The starting design was a helical minibinder of 68 residues, set against a mostly helical patch on an ANTAR domain-containing protein from Gordonia alkaliphila. Every structure and binding outcome here was predicted by computer, and none was measured.

Target sequence: MRGEHVTNPPSGLAAAPGTCSSAEPAEPADAMDADEVARRRATIERVKGALMFAYRLTPQQAFDLLVWRSQESNVKLYALAAAIEARISDVDLPSEARSSFDRIVHGAHEDVQRR

Starting binder sequence: MSTEELIGRLFEILSKRDMKDRANREEAKALVRELKRRGASREDLAERERKAPNLARIYFRLAWESVQ

Here is the predicted structure of the unmutated complex.
């Protein structure tokens, strides 16, 4: 048994796409409900995972890259991540990369069973 | 200031400074702008880019592509 401690804080998203589209004026941050916060955090985390793979980055480095792009384009962080996620499937994987992922997916249970 | 010194300064910034800070991003872009004004190509910086940490290489590509 290993790594059972929870280190994931609740999602803290910089952008709130559902909130901005409500046609309300730029109000002080109304609290998004917890489910929307979590969904936006999940979107950002999935994109960080893709960037970690594509660029061999740590989670913090992938986040820093998203922040750079968000600030340079004046696009909210969540909105940028959602736009990237919408295009991830457009990227073709070379067959060698796909085979490597297949081996990882099909064998990962063995690493867990070893301890 | 030589072209080699500009290249060295650029990769020092990209490798060692916090790129969430706009001032650092603007300094990096200013260096890229000057390098391009001098006629440097992406290939002229390739050796230094290859030696840079992974994140700095990504930042370099972003800065290079962001400057006309």
């Amino acid at each position: 048994m290993r790594g059972e401690h929870v280190t994931n804080p609740p999602s803290g998203l910089a952008a709130a796409p559902g909130t901005c589209s409500s046609a309300e004026p730029a109000e002080p941050a109304d609290a998004m409900d917890a489910d929307e916060v979590a969904r936006r955090r999940a979107t950002i985390e999935r994109v960080k995972g893709a960037l970690m793979f594509a660029y061999r980055l740590t989670p913090q480095q992938a986040f820093d890259l998203l922040v750079w792009r968000s600030q340079e384009s004046n696009v909210k962080l969540y909105a940028l991540a959602a736009a990237i996620e919408a295009r991830i499937s457009d990227v073709d994987l070379p067959s060698e990369a796909r085979s490597s992922f297949d081996r990882i997916v099909h064998g990962a249970h063995e690493d867990v069973q070893r301890r | 200031m030589s072209t080699e010194e500009l290249i060295g300064r650029l990769f020092e910034i990209l490798s060692k400074r916090d790129m969430k800070d706009r001032a650092n991003r603007e300094e990096a872009k200013a260096l890229v702008r000057e390098l391009k004004r001098r006629g440097a190509s992406r290939e002229d910086l390739a050796e230094r880019e290859r030696k840079a940490p992974n994140l700095a290489r990504i930042y370099f590509r972003l800065a290079w592509e962001s400057v006309q």

The binder met the target with two helices and a loop. From helix 4, L55, I58, Y59, L62 and A63 covered a largely hydrophobic strip made of the target's Y55, L57, Q61, L65, W68 and R69, while N54 hydrogen-bonded to the backbone of target Y55 and R56. From the loop, M19 rested on target W68, and K20 lay along target V67 and formed a salt bridge with target D64. From helix 2, R25 reached target W68, Q71 and E72, K29 paired with E72, and E26 sat near that same negative charge. Each step edited the best design so far, called the parent.

The first step was K20H, which was predicted to disfavor complex formation relative to the parent. The loop lysine had offered target D64 a positive charge and V67 a flexible hydrocarbon stem. Histidine is shorter and mostly neutral, so a weaker pairing was plausible, but the variant could not be placed reliably enough to read its contacts. The starting design remained the parent.

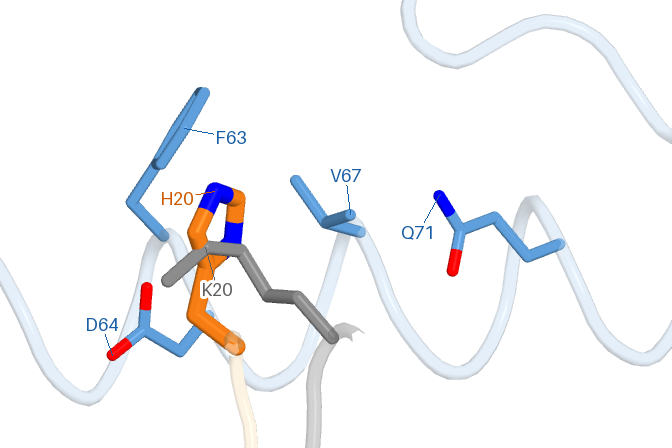
Binder edit K20H beside target F63, D64, V67 and Q71, with the old side chain in gray, the new one in orange and target residues in blue. Throughout, dashed lines are the polar contacts of just the one model drawn; only those that persist from model to model count as bonds in the text.

With N54F, the story was much worse predicted binding. At this helix 4 position, the asparagine amide had hydrogen-bonded to the backbone of target Y55 and R56. Phenylalanine is bulkier and has no group that could do the same, a likely reason for the loss, although the variant's placement was too uncertain to confirm it. N54 stayed.

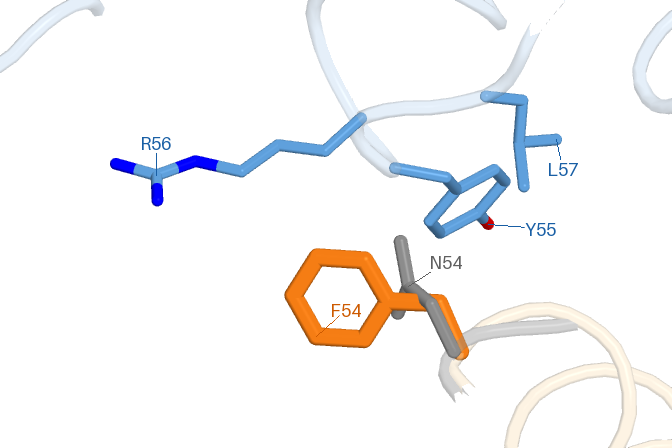
Binder edit N54F, laid onto the earlier design's pose, with target Y55, R56 and L57.

When A63M was introduced in helix 4, the computed verdict was improvement. The alanine had sat against target W68, yet the longer methionine only grazed that ring, and binder L62 lost touch with target R69. Methionine is generally a good neighbor for an aromatic ring, but these contacts did not explain the gain. The variant became the parent.

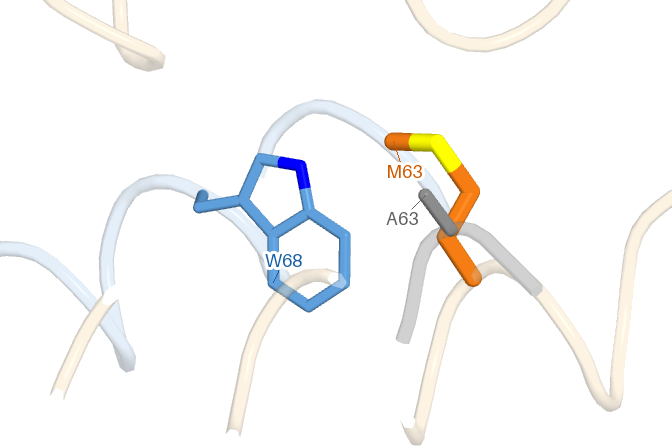
Binder edit A63M with target W68.

Relative to this parent, M63I seemed to disfavor the modelled complex. Isoleucine made fuller contact with target W68 than methionine had, so more contact did not mean a better design. Its branch near the backbone makes it less adaptable and somewhat less suited to a helix, which may have mattered. M63 was retained.

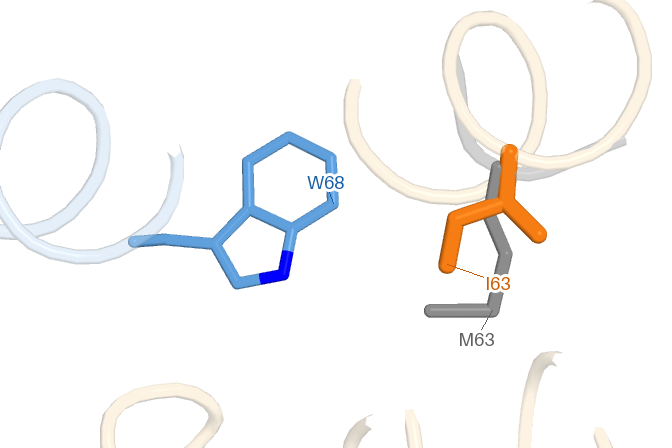
Binder edit M63I with target W68.

The M19Y+L55Y variant was expected to bind worse. In the binder's loop, Y19 lay against target D64 instead of W68, and K20 lost its hold on target D64 and V67. In helix 4, the new tyrosine kept target Q61 but gave up L57. Binder Y59 gained a hydrogen bond to the backbone of target L65, while binder R25 no longer lay against E72. The larger rings may have disturbed the fit, but neither edit could be blamed alone, and both were dropped.

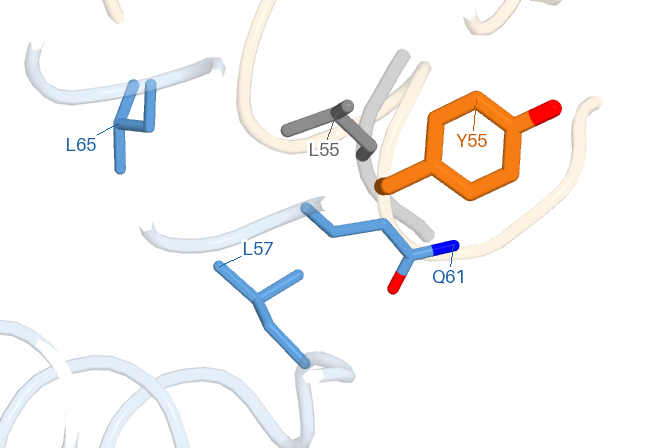
Binder edit L55Y with target L57, Q61 and L65.

For N54G, the predicted verdict was impairment. Glycine removed the amide that had bonded to the backbone of target Y55 and R56, and left no lasting contact in its place. Since a very small residue had now fared badly as well as a large one, the missing hydrogen bonding looked a better explanation than crowding alone. The parent stood.

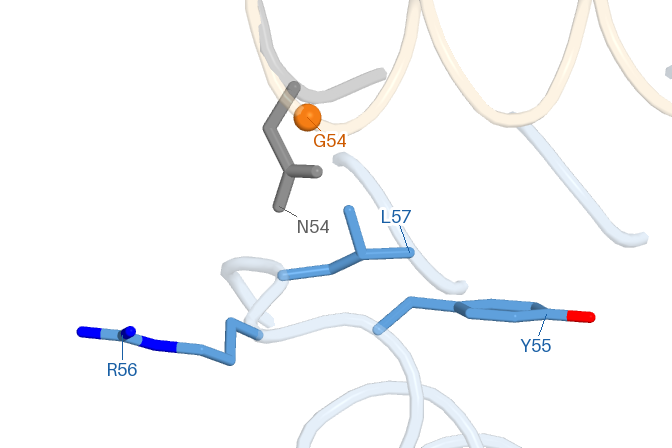
Binder edit N54G with target Y55, R56 and L57.

R61L appeared to disfavor the predicted complex. This helix 4 arginine had only brushed target Y55, and leucine made no consistent contact with the target. So small a contact change explained little. The arginine's charge or reach may have been useful at the rim, and it was kept.

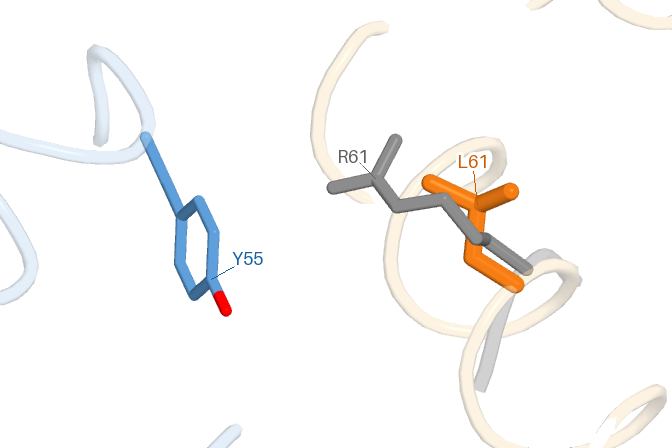
Binder edit R61L with target Y55.

As for K29F, it was modelled as a poorer binder. The helix 2 lysine had both leaned on target E72 and formed a salt bridge with it. Phenylalanine still touched the glutamate but could not pair with its charge. Binder E26 was no longer close to E72, yet any relief from that repulsion apparently fell short of replacing the bridge. The edit was discarded.

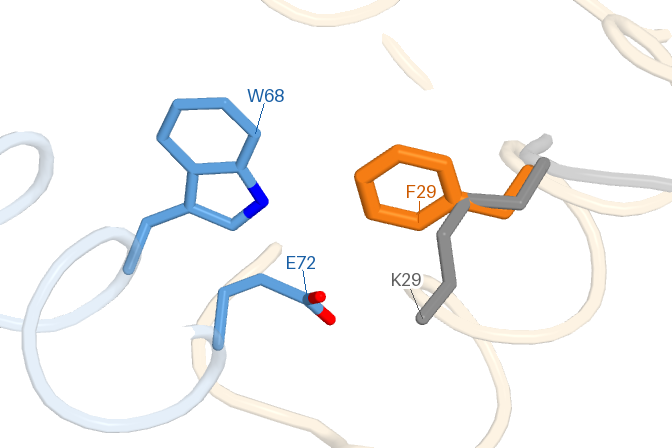
Binder edit K29F with target W68 and E72.

When K20H was tried on the parent carrying A63M, the computed verdict was essentially no change. The histidine lay against target D64 and V67 and hydrogen-bonded to the backbone of D64, which may have offset the lost salt bridge in this setting. With no clear gain, the parent kept its lysine.

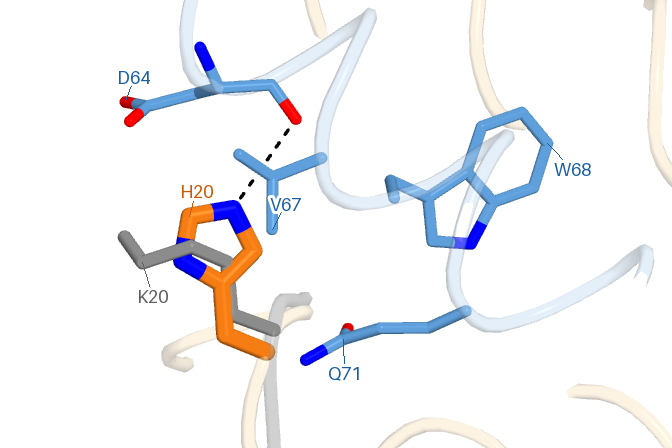
Binder edit K20H with target D64, V67, W68 and Q71.

N54E strongly disfavored the complex in the prediction. Glutamate merely skimmed target Y55 and L57, and the bonds to the target's backbone were gone. Being polar was evidently not enough: asparagine can donate hydrogen bonds to backbone carbonyls, whereas a charged glutamate can only accept them. A missing side-chain donor would fit all the replacements tried here. N54 stayed again.

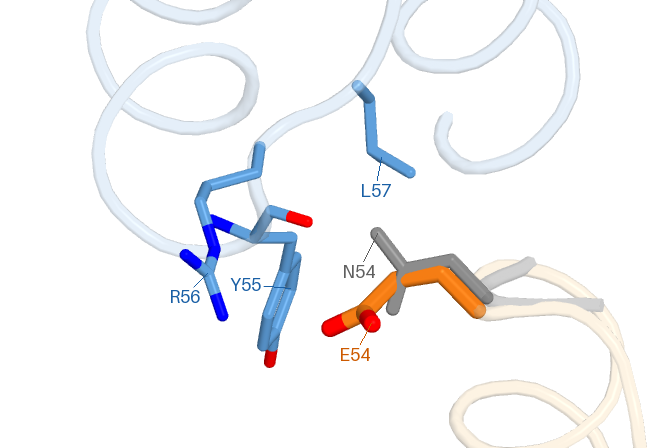
Binder edit N54E with target Y55, R56 and L57.

The R61Y variant came out with weaker predicted binding. Like leucine, tyrosine failed to keep even the arginine's faint touch on target Y55. Both replacements removed a positive charge, which might have mattered to the binder itself or over a longer range, but the contacts could not say. The parent was unchanged.

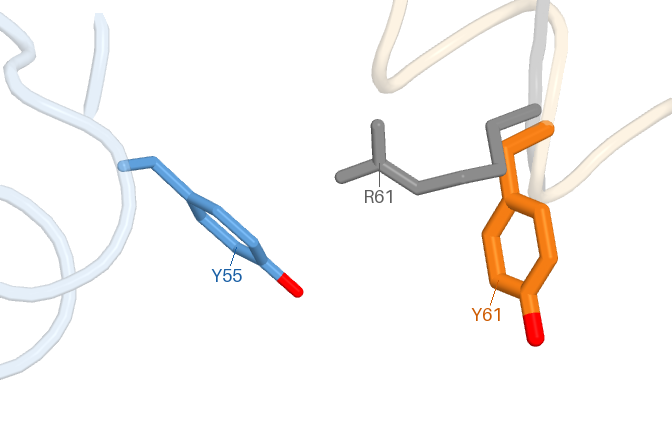
Binder edit R61Y with target Y55.

With L55I, the expected verdict was about the same binding. Isoleucine nestled against target L57 and Q61 just as leucine had, suggesting that this helix 4 position accepted either shape of a medium-sized aliphatic side chain. The leucine was carried on.

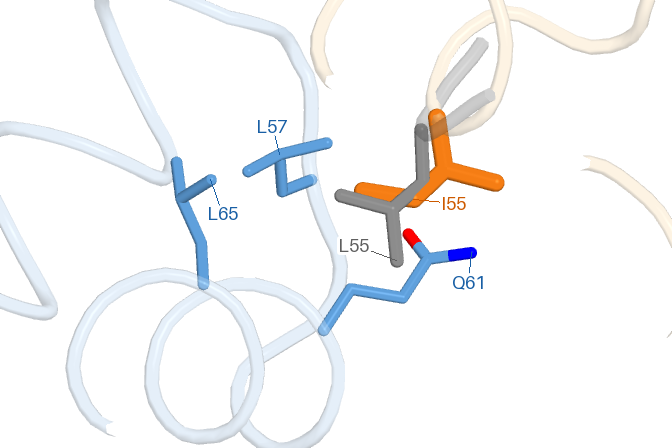
Binder edit L55I with target L57, Q61 and L65.

Relative to the parent, R25S+K29R seemed to favor the modelled complex. In helix 2, R25 had touched target W68, hydrogen-bonded to Q71 and paired with E72, whereas serine had only glancing contact with W68 and E72. R29 preserved the salt bridge that K29 had made to E72. Meanwhile, the backbone of binder K20 gained a hydrogen bond to target Q71, and binder E26 was no longer near E72. Perhaps the smaller residue let the loop settle while one arginine sufficed for the glutamate, but the edits were not tested separately. Both entered the new parent.

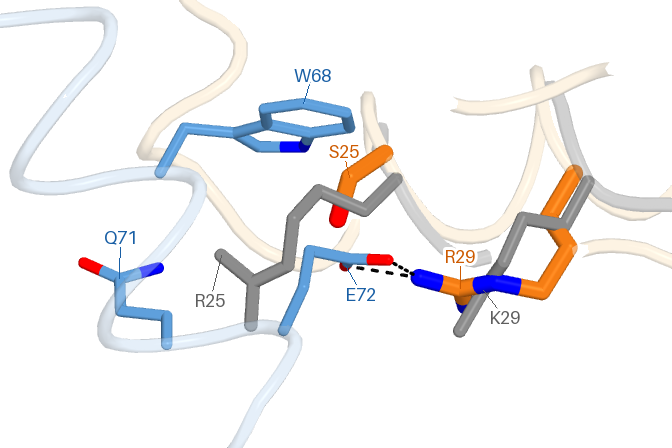
Binder edits R25S+K29R with target W68, Q71 and E72.

On this parent, K20H gave far worse predicted binding. Histidine again touched target D64 and V67 and bonded to the D64 backbone, and it also reached W68. However, both the salt bridge and the newly acquired backbone bond to target Q71 disappeared. The loop may simply have had more to lose now. The same edit had cost different amounts in different parents, and K20 remained.

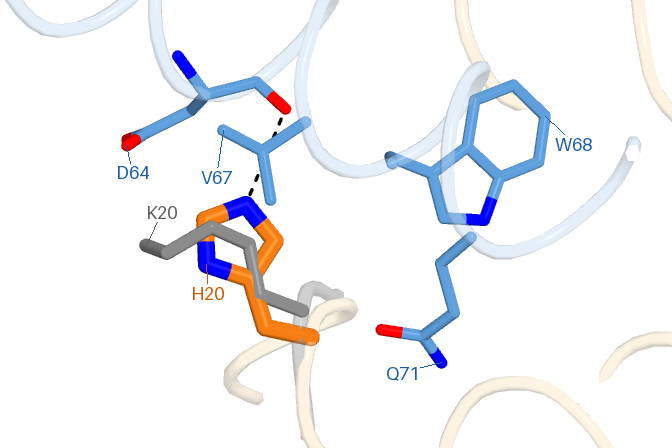
Binder edit K20H with target D64, V67, W68 and Q71.

When I58A was introduced, the predicted verdict was improvement. The alanine in helix 4 still met target Y55 and L65, though it no longer reached L57. Its neighbors gained: binder N54 came to rest against target R56, and binder L62 against target L65 and R69. Removing bulk may have let the whole helix seat more snugly. This variant became the parent.

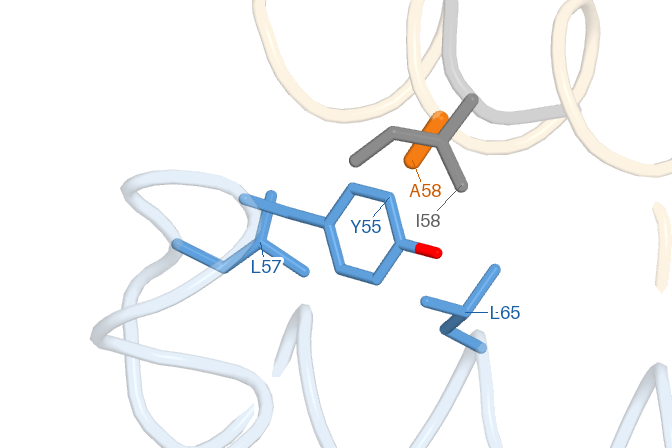
Binder edit I58A with target Y55, L57 and L65.

L62Q+M63T appeared to disfavor the computed complex. Glutamine kept target W68 and R69 and added a hydrogen bond to R69, but lost the leucine's contact with target L65. Threonine scarcely reached W68, which methionine had lain against in this parent. Elsewhere, binder K20 gained contact with W68, and binder N54 no longer rested against R56. Making this face of helix 4 more polar probably cost more than the new bond returned, though each edit's share was unknown. Neither was kept.

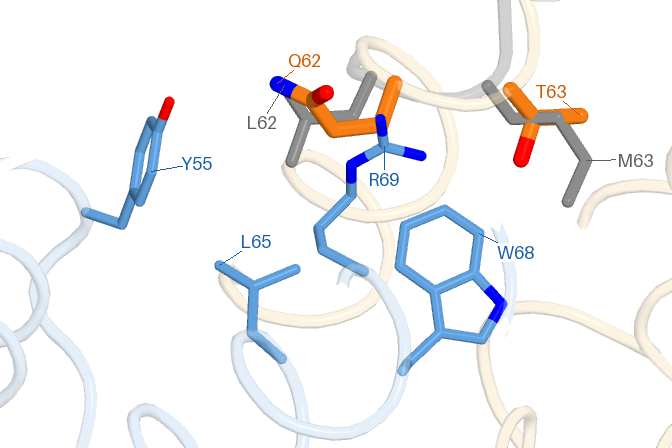
Binder edits L62Q+M63T with target Y55, L65, W68 and R69.

The A58R+Y59V variant was predicted to bind much worse. Arginine kept target Y55 and valine kept target W68, but both lost target L65. The losses spread along helix 4, as binder N54, L55 and L62 gave up close contact with target R56, L57 and R69, respectively. A long charged side chain could have lifted the helix, or removing the tyrosine ring could have left a gap, and the pair did not distinguish these. The parent stood.

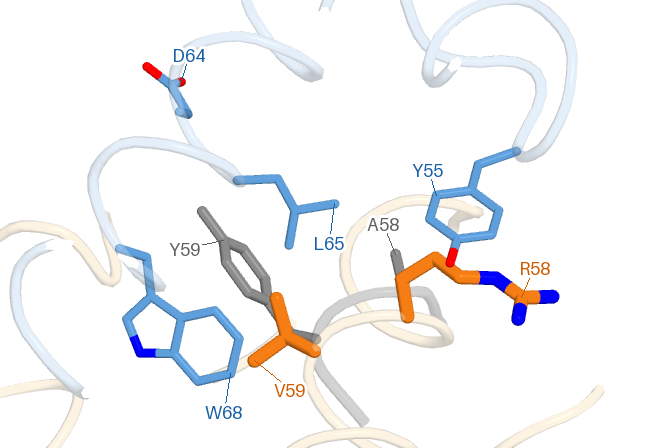
Binder edits A58R+Y59V with target Y55, D64, L65 and W68.

The best design overall carried R25S+K29R+I58A+A63M. Its predicted binding was far better than that of the start, and its interface was modelled with confidence.

Final binder sequence: MSTEELIGRLFEILSKRDMKDRANSEEARALVRELKRRGASREDLAERERKAPNLARAYFRLMWESVQ

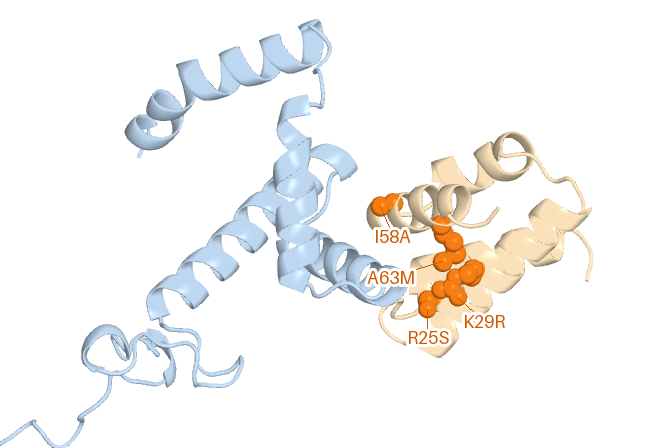
The final complex, with the target in pale blue, the binder in pale orange and the side chains that differ from the start as orange spheres.

The predictions favored a binder that covered the target's Y55, L57, L65 and W68 with a well-fitted hydrophobic helix face. That meant leucine or isoleucine at binder position 55, a small alanine at 58, and methionine at 63 in preference to alanine or isoleucine. Binder Y59 and L62 spanned target L65 and W68, and binder M19 added cover on W68, although these three were only ever changed in pairs with other edits.

Around that strip, the predictions favored specific polar partners: asparagine at binder position 54 for the backbone of target R56, lysine at 20 for target D64 and Q71, and a positive charge at 29 for target E72, with R29 doing well alongside a small S25. Arginine was also preferred at binder position 61, for unclear reasons. The changes to avoid were removing the amide at 54, neutralizing those positive charges, and combinations that pulled helix 4 out of contact with target L65.